Side-chain swaps in a minibinder against a TPP-binding domain protein

A tyrosine, set on a strand between a proline and an isoleucine, was the landmark of this site, which also took in a neighbouring helix and several loops. The target was a thiamine pyrophosphate enzyme TPP-binding domain-containing protein from the Terrabacteria group, possibly just one domain of it.

Target sequence: MTTNYTIKTLPDLEQVAPGRSGCDGCGAVMAARWISKITGQSTIMVNATGCMCVNYGYAGAPLHPYIHSLFENTGSILSGIDAGLRALGKRREVNLVGLAGDGGTVDIGFQSLSGAVERQHRFLYVCYDNEGYMNTGGQRSGATPYGSNTATTPVGSEQQGEGLSLLRRKNMVLVMAAHGIPYAATASIAYPLDFMNKVKKAIEIDGPTYLHVLAPCPTSWGFASEESVKIGKLAVETRFAPLYEVEQGKKIVLDRRRSKGTPIIEYLKAQKRFSHLLKPENQHRVDEIQSQIDESWRYLESLAQE

Starting 63-residue minibinder: GSRTQEVEFEIKDDTITIIVIESSSSGGRSNVITIIITYDKKKKTFKIKIMLNGRDYQEFEFR

A model of the two together, with the target as the first chain:
């Protein structure tokens, strides 16, 4: 039975010890803490190189096992653990979770993840998406938004054409859905009950599952750390990062209520990485971003067949 | 970059062994991570031992 949690029915026991290293106010830390709260003590977590490697590596580690993986091999390790536990007849006794940043998911680790999903291994893979390689200085990744200022696509690079980071980011949930994955969804640290219930749903499925979690990064995105929830809410409300689930690789359940269509400028103006777009001469870029969001939203609506 | 990674695993008796080898074609460090998972039938617990480059790094025991 997969009854959803309410605030009053959430597990009481915290699975992460006090103390941590790394970025304060980091959305990735919030996501990881809540994952462990739901998966409980009988969890093996495979943590790829990234912001969570720094945060969990020295202090504040989970009270359940976690394994540091190398950047590219998280999916392969998950596959091996799943297969091994099945061979021992013990797979159902353990929640198996992969945890990786967007660089370790969308770029370097994609082949390993794709292979593990293709082989139908049972695991939950969570990407905490902070839209860049934030642990090494904010380089562009396949998840980095169009028009953002990054270390590898900085303001001024438009001298070689359009400038800035004009490359479109990858939609990992739809990519995973194309593999026929039993369950893939987006989530946000701004909606923790929704997020934690998606974790619960995913770990109960006998097959590969994927969650893509927007994890605002105060330092690299340029906002006050206490605004992480506000930024995460704006991402959903503007339809920049809408909340949806894909079941059985094809059925889309789209959260239309939270994605009310707030103009994208509200999301952009709240973050220093987009501040150059607020200049009057860049209004056409803002219009382009709004158009891309509108197109992406209509595409999702068409897939949801409503 | 020019990094390659290989993951091998083996299941023997009540033990799962996973070996992760990272190599660089440019002469960078080769890292070997070994993950050993054992189920103890008497205690009804799992033990996980993690080794880095042949050296014990971390251990867990859980039910």
């Amino acid at each position: 039975m997969t009854t959803n949690y309410t605030i009053k029915t959430l597990p009481d026991l915290e699975q992460v010890a006090p103390g941590r290293s790394g970025c304060d106010g980091c959305g990735a830390v919030m996501a990881a803490r809540w994952i462990s709260k739901i998966t409980g003590q009988s969890t093996i977590m495979v943590n790829a190189t990234g912001c969570m490697c720094v945060n969990y590596g020295y202090a504040g580690a989970p009270l359940h096992p976690y394994i540091h993986s190398l950047f590219e091999n998280t999916g392969s390790i998950l596959s091996g653990i799943d297969a091994g536990l099945r061979a021992l007849g013990k797979r159902r006794e353990v929640n198996l979770v992969g945890l990786a940043g967007d660089g370790g998911t969308v770029d370097i680790g994609f082949q390993s993840l794709s292979g593990a999903v293709e082989r139908q291994h049972r695991f939950l893979y969570v990407c905490y998406d902070n839209e860049g390689y934030m642990n090494t200085g904010g380089q562009r990744s396949g998840a980095t938004p169009y028009g953002s200022n990054t270390a590898t696509t900085p303001v001024g690079s438009e001298q070689q054409g359009e400038g800035l980071s004009l490359l479109r980011r990858k939609n990992m949930v739809l990519v995973m859905a194309a593999h026929g994955i039993p369950y893939a969804a987006t989530a946000s640290i701004a909606y923790p009950l929704d997020f934690m219930n998606k974790v619960k749903k995913a770990i109960e499925i006998d097959g590969p599952t994927y969650l893509h979690v927007l994890a605002p990064c105060p330092t690299s995105w340029g906002f006050a750390s206490e605004e992480s929830v506000k930024i995460g809410k704006l991402a959903v409300e503007t339809r920049f990062a809408p909340l949806y689930e894909v079941e059985q690789g094809k059925k889309i359940v789209l959260d239309r209520r939270r994605s009310k269509g707030t103009p994208i400028i509200e999301y952009l103006k709240a973050q220093k990485r987009f501040s150059h777009l607020l200049k009057p001469e860049n209004q056409h870029r803002v219009d382009e971003i709004q158009s891309q969001i509108d197109e992406s939203w209509r595409y999702l609506e068409s897939l949801a067949q409503e | 970059g020019s990094r390659t990674q290989e993951v091998e695993f083996e299941i023997k008796d009540d033990t799962i062994t996973i070996i992760v080898i990272e190599s660089s074609s440019s002469g960078g460090r080769s890292n070997v991570i070994t993950i050993i998972i054992t189920y103890d039938k008497k205690k009804k617990t799992f033990k996980i031992k993690i080794m880095l480059n042949g050296r014990d790094y971390q251990e867990f025991e859980f039910r």

Structures and outcomes were computed, not measured, with each swap's effect inferred from how a prediction rated the interface. Each mutant was built on, and compared with, the best design so far, called the baseline.

1. Q5I+I50V scored above the starting design and became the baseline. On the binder's first strand, Gln5 had hydrogen-bonded to target Glu72 and Asn73 and touched Leu70, whereas Ile5 simply rested against Asn73. On the fourth strand, the shorter Val50 still reached target Ile67. Among other changes, binder Gln58 gained a hydrogen bond to the backbone of target Tyr66. The glutamine's polar contacts at position 5 therefore seemed dispensable, although neither swap could be credited alone.

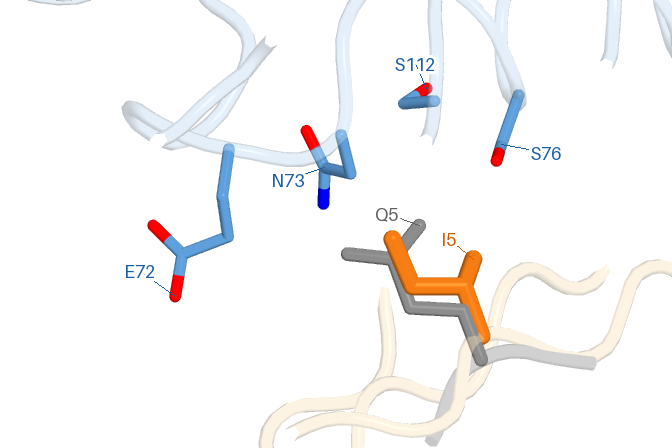
Q5I near target Glu72, Asn73 and Ser76, with the old binder laid onto the new pose, the old side chain gray, the new one orange and target residues blue. These views use one predicted model apiece and draw its polar contacts as dashes; a bond that most other predictions lack is treated as absent in the text.

2. R3N was predicted to be tolerated, with no real gain, so the baseline stayed. Binder Arg3, on the first strand, had formed a salt bridge with target Glu72. Asparagine lay against the same glutamate and hydrogen-bonded to it, suggesting that a neutral partner could serve about as well as a charged one.

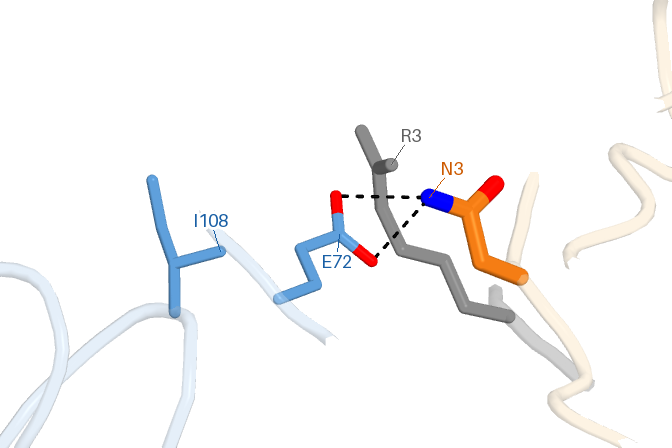
R3N beside target Glu72 and Ile108.

3. E22I+F60Y gave a predicted loss and was dropped. Glu22, on the binder's second strand, had sat near the like charge of target Glu72, while Ile22 met Ser76 instead. On the fifth strand, Tyr60 kept the phenylalanine's contacts with target Pro65 and Tyr66 and added a hydrogen bond to the Tyr66 backbone. Both changes looked reasonable locally, but the binder shifted, and its first strand lost contacts with target Glu72, Asn73 and Ser76. That may have outweighed the new packing farther along the helix.

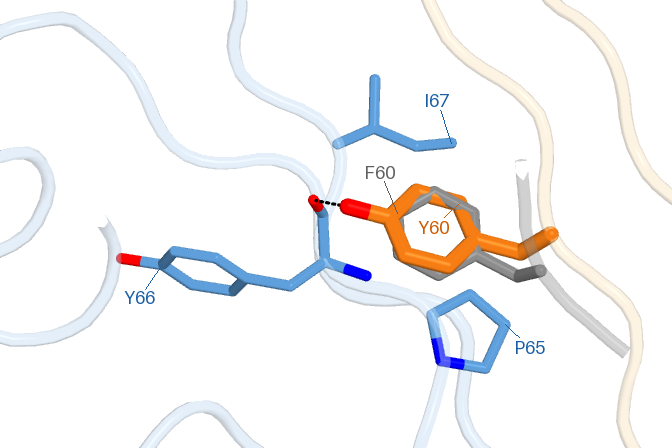
F60Y with target Pro65, Tyr66 and Ile67.

4. I11W+Q58R scored far below the baseline. Binder Ile11, on the first strand, had touched Ala87 of the target helix. Gln58, on the fifth, had lain along target Ile67 and His68 and hydrogen-bonded to the backbone of Tyr66 and His68. The mutant could not be placed reliably, so its contacts were unknown. A bulky tryptophan might have crowded the helix, or arginine might have failed to reproduce the glutamine's hydrogen bonds.

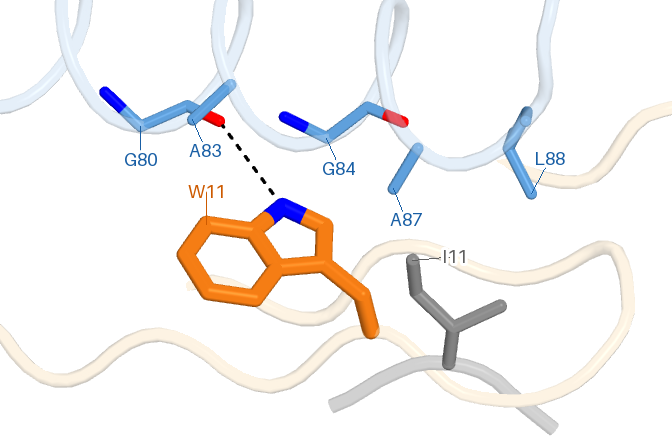
I11W near target Ala83, Gly84, Ala87 and Leu88.

5. R3E+F46N was predicted to be severely damaging. No trustworthy binding geometry emerged, leaving only the old contacts to reason from. Reversing the charge at binder position 3 would have put an acid where arginine had paired with target Glu72. On the fourth strand, a small polar asparagine replaced the ring that had covered target Lys90 and Val94. Repulsion, lost nonpolar packing or both could have been responsible.

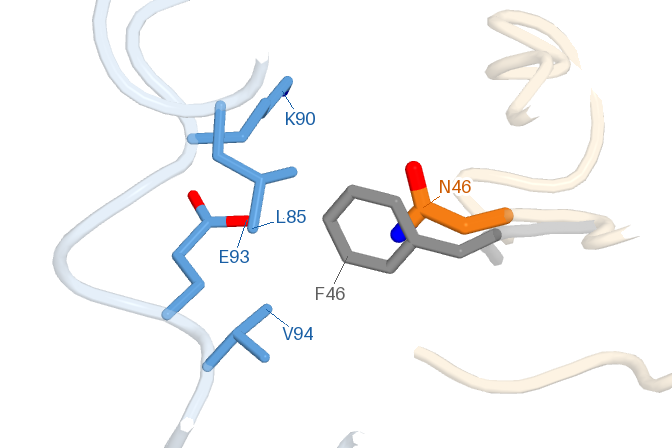
F46N among target Leu85, Lys90, Glu93 and Val94.

6. N31D scored level with the baseline and was not kept. This residue on the binder's third strand leaned on target Leu70 as either asparagine or aspartate. The two are nearly the same shape, and the added charge apparently mattered little there.

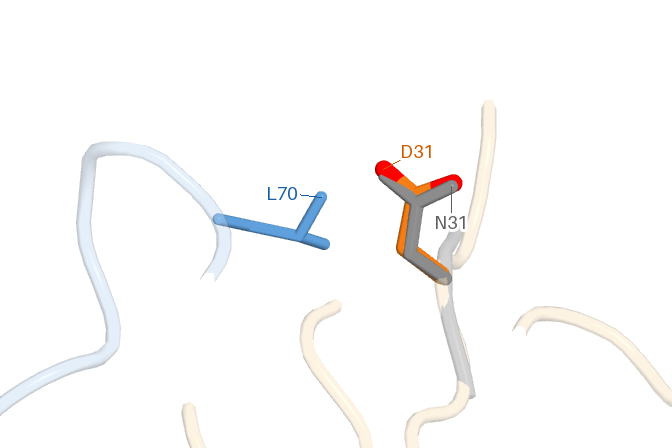
N31D next to target Leu70.

7. With R3F there was neither a predicted gain nor a loss, and arginine stayed. The binder gave up its salt bridge to target Glu72, and the new ring lay against Glu72 and Ile108. Either that packing made up for the charge pair or, as the asparagine mutant also allowed, the salt bridge had contributed little.

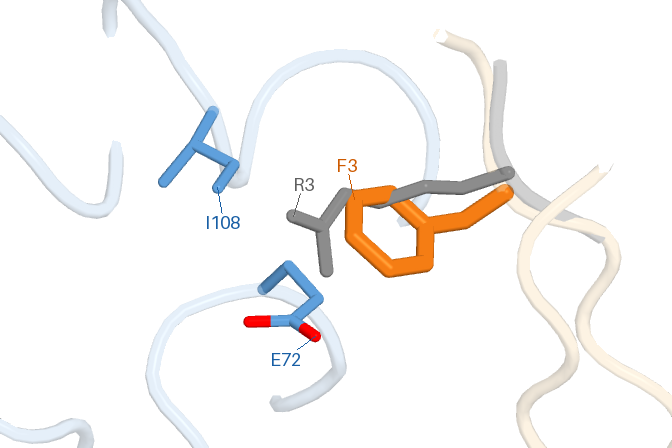
R3F with target Glu72 and Ile108.

8. Y39E+V50M brought a large predicted loss. Tyr39, on the binder's third strand, had rested on target Lys90, and binder Val50 on target Ile67. The mutant had no dependable pose to inspect. Glutamate can pair with lysine, but it lacks a flat ring to cover the lysine's hydrocarbon stem. Methionine is longer and more flexible than valine and may have fitted poorly against the target strand. The two effects could not be separated.

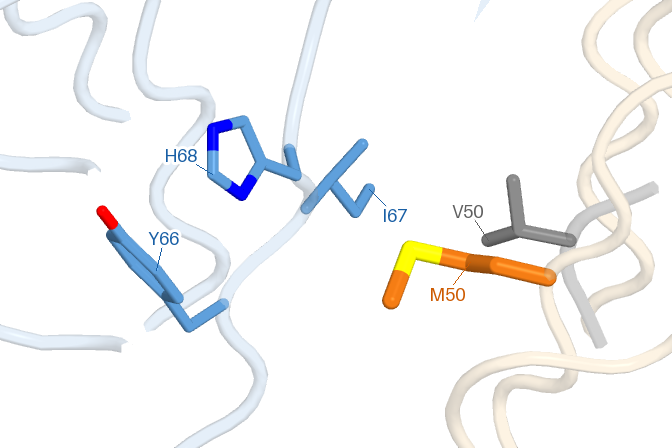
V50M facing target Tyr66, Ile67 and His68.

9. D13A+V20A+F60M scored below the baseline and was discarded. Binder loop position 13 only grazed target Leu88 before and after, and Ala20 on the second strand still reached target Ile77. Met60 kept target Pro65 but exchanged Tyr66 for Leu63 and His64. Nearby packing was rearranged, and binder Gln58 lost its hydrogen bond to the backbone of target His68. A looser hold on that target strand was a plausible cause, though any of the three swaps could have contributed.

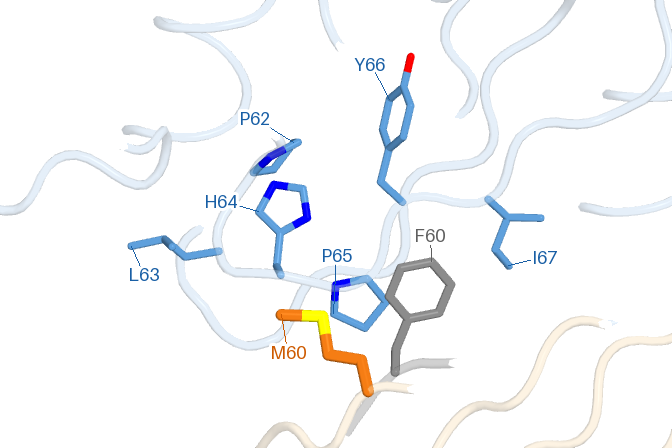
F60M along the target stretch from Pro62 to Ile67.

10. F46W was predicted to be tolerated but no better, leaving the baseline unchanged. Binder Phe46 had contacted target Lys90 and Val94, whereas tryptophan kept Lys90 and traded Val94 for Leu85 and Leu88. This patch at the end of the helix seemed able to accommodate either large aromatic side chain.

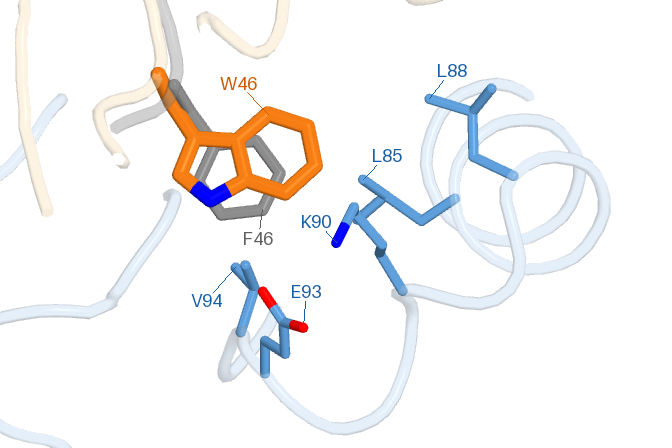
F46W among target Leu85, Leu88, Lys90 and Val94.

11. F46P scored far below the baseline. The binder lost the ring that had met target Lys90 and Val94, and no reliable complex was predicted. This single swap showed that position 46 was sensitive, but it did not say why. Proline offers less nonpolar surface and also lacks the backbone NH used in strand pairing, so it may have disturbed the binder's own sheet.

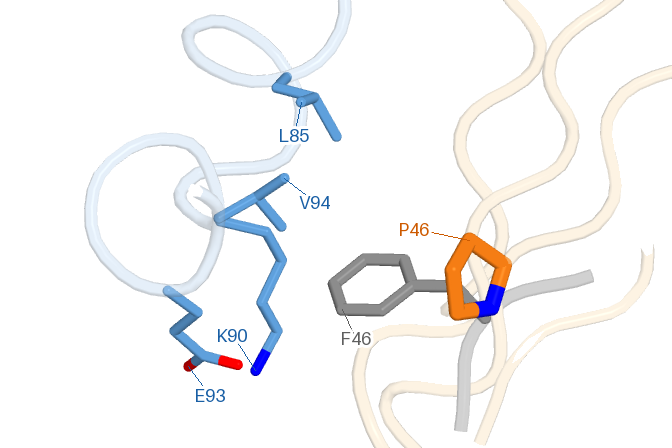
F46P, laid onto the earlier design's pose, with target Leu85, Lys90, Glu93 and Val94.

12. For F60I, the result was a large predicted loss. Binder Phe60 had spanned target Pro65 and Tyr66, but isoleucine reached only Pro65. Being hydrophobic was evidently insufficient, and the reach and flat face of a ring probably mattered. Methionine had likewise lost Tyr66. Tyrosine had kept it, but came with a second swap and a shifted pose, so its merit remained open.

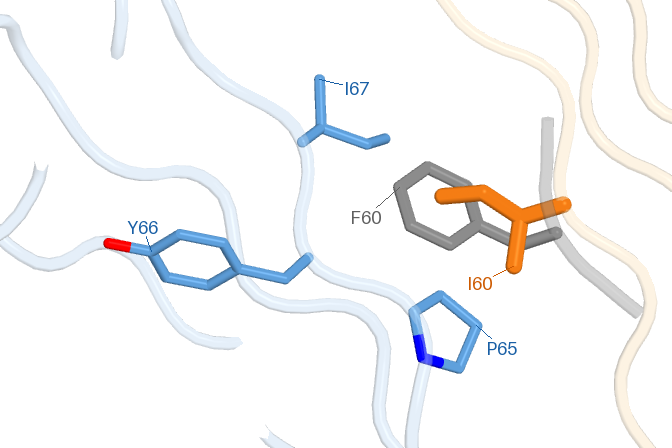
F60I beside target Pro65, Tyr66 and Ile67.

13. F9L was predicted to be advantageous and was carried into the new baseline. On the binder's first strand, both phenylalanine and leucine sat against Ala83 and Gly84 of the target helix, so the contacts did not explain the gain. Possibly the smaller leucine fitted more easily over those small residues.

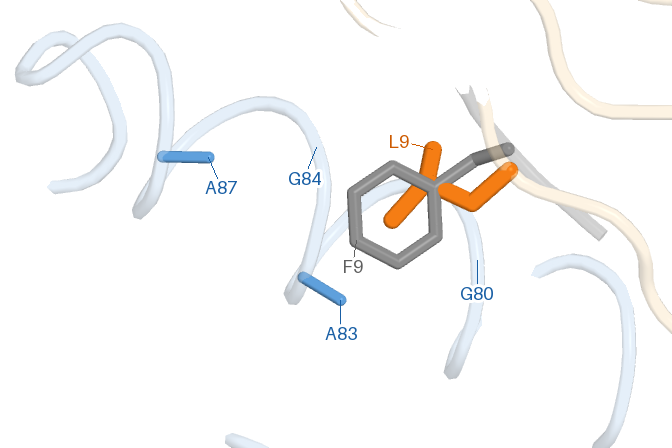
F9L over target Gly80, Ala83, Gly84 and Ala87.

14. I16A+I19V+E22D produced a predicted gain, and all three second-strand swaps joined the baseline. Binder Ala16 kept target Gly84 and Leu88 but let go of Leu85, which binder Ile37 picked up. Binder Ile35 moved from target Ile77 to Ile81. Position 19 had no consistent target contact either way, and Asp22 remained near the like charge of target Glu72. Trimming position 16 may have let the sheet settle differently on the helix, but no mutant tested it alone.

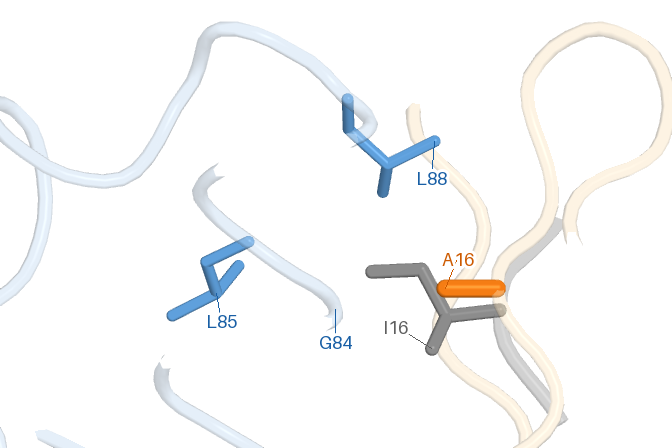
I16A against target Gly84, Leu85 and Leu88.

15. I11D+F62L was predicted to be highly damaging and was not kept. Binder Ile11 had touched target Ala87, whereas aspartate found no lasting partner. On the fifth strand, Leu62 retained the phenylalanine's contacts with target Ser42, Ile44, Pro65 and Val94. The first strand's packing moved along the helix, with binder Ile5 leaving target Glu72 and Asn73, and binder Val7 leaving Ser76. A charge beside a nonpolar surface was a likely problem, though leucine may also have filled its pocket less well.

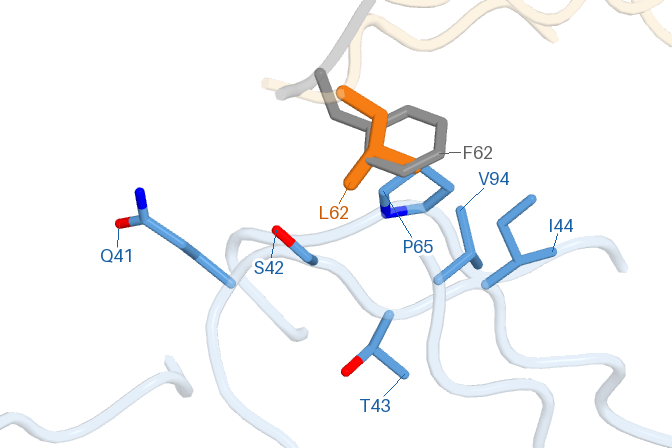
F62L among target Ser42, Ile44, Pro65 and Val94.

The best design overall was mutant 14, carrying Q5I+F9L+I16A+I19V+E22D+I50V. It scored far above the start and had a confidently predicted interface.

Final sequence: GSRTIEVELEIKDDTATIVVIDSSSSGGRSNVITIIITYDKKKKTFKIKVMLNGRDYQEFEFR

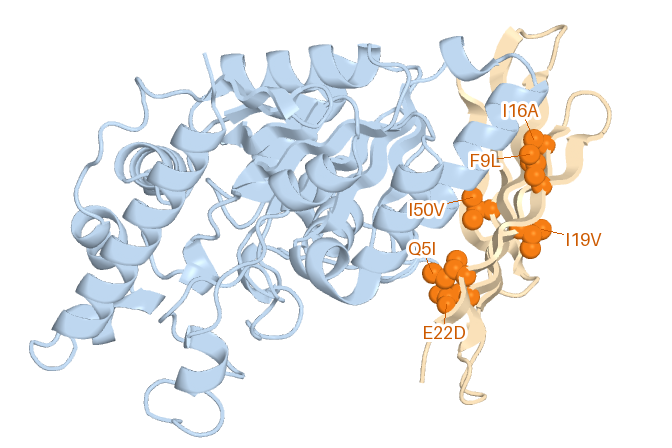
The final complex, with the target pale blue, the binder pale orange and side chains that differ from the start as orange spheres.

The predictions favored a binder sheet with a mostly nonpolar face. Along the target helix from Ser76 to Leu88, that meant aliphatic side chains: binder Val7, Leu9, Ile11, Ala16, Ile18, Val20, Ile35 and Ile37. Bigger was not necessarily better, since leucine outscored phenylalanine at position 9.

Beside the helix, the predictions favored aromatic rings, namely binder Phe60 across target Pro65 and Tyr66, and phenylalanine or tryptophan at position 46 by target Lys90. The best design also kept Tyr39 on that lysine, Phe62 against target Ile44 and Val94, and Gln58 hydrogen-bonded to the target strand's backbone, though none was tested alone. Binder positions 3 and 31 were more forgiving.

The clearest things to avoid were proline at binder position 46 and isoleucine at 60. Less certainly, because they came in combinations, the predictions disfavored acids at 3, 11 and 39, tryptophan at 11, asparagine at 46, methionine at 50 or 60, and arginine at 58.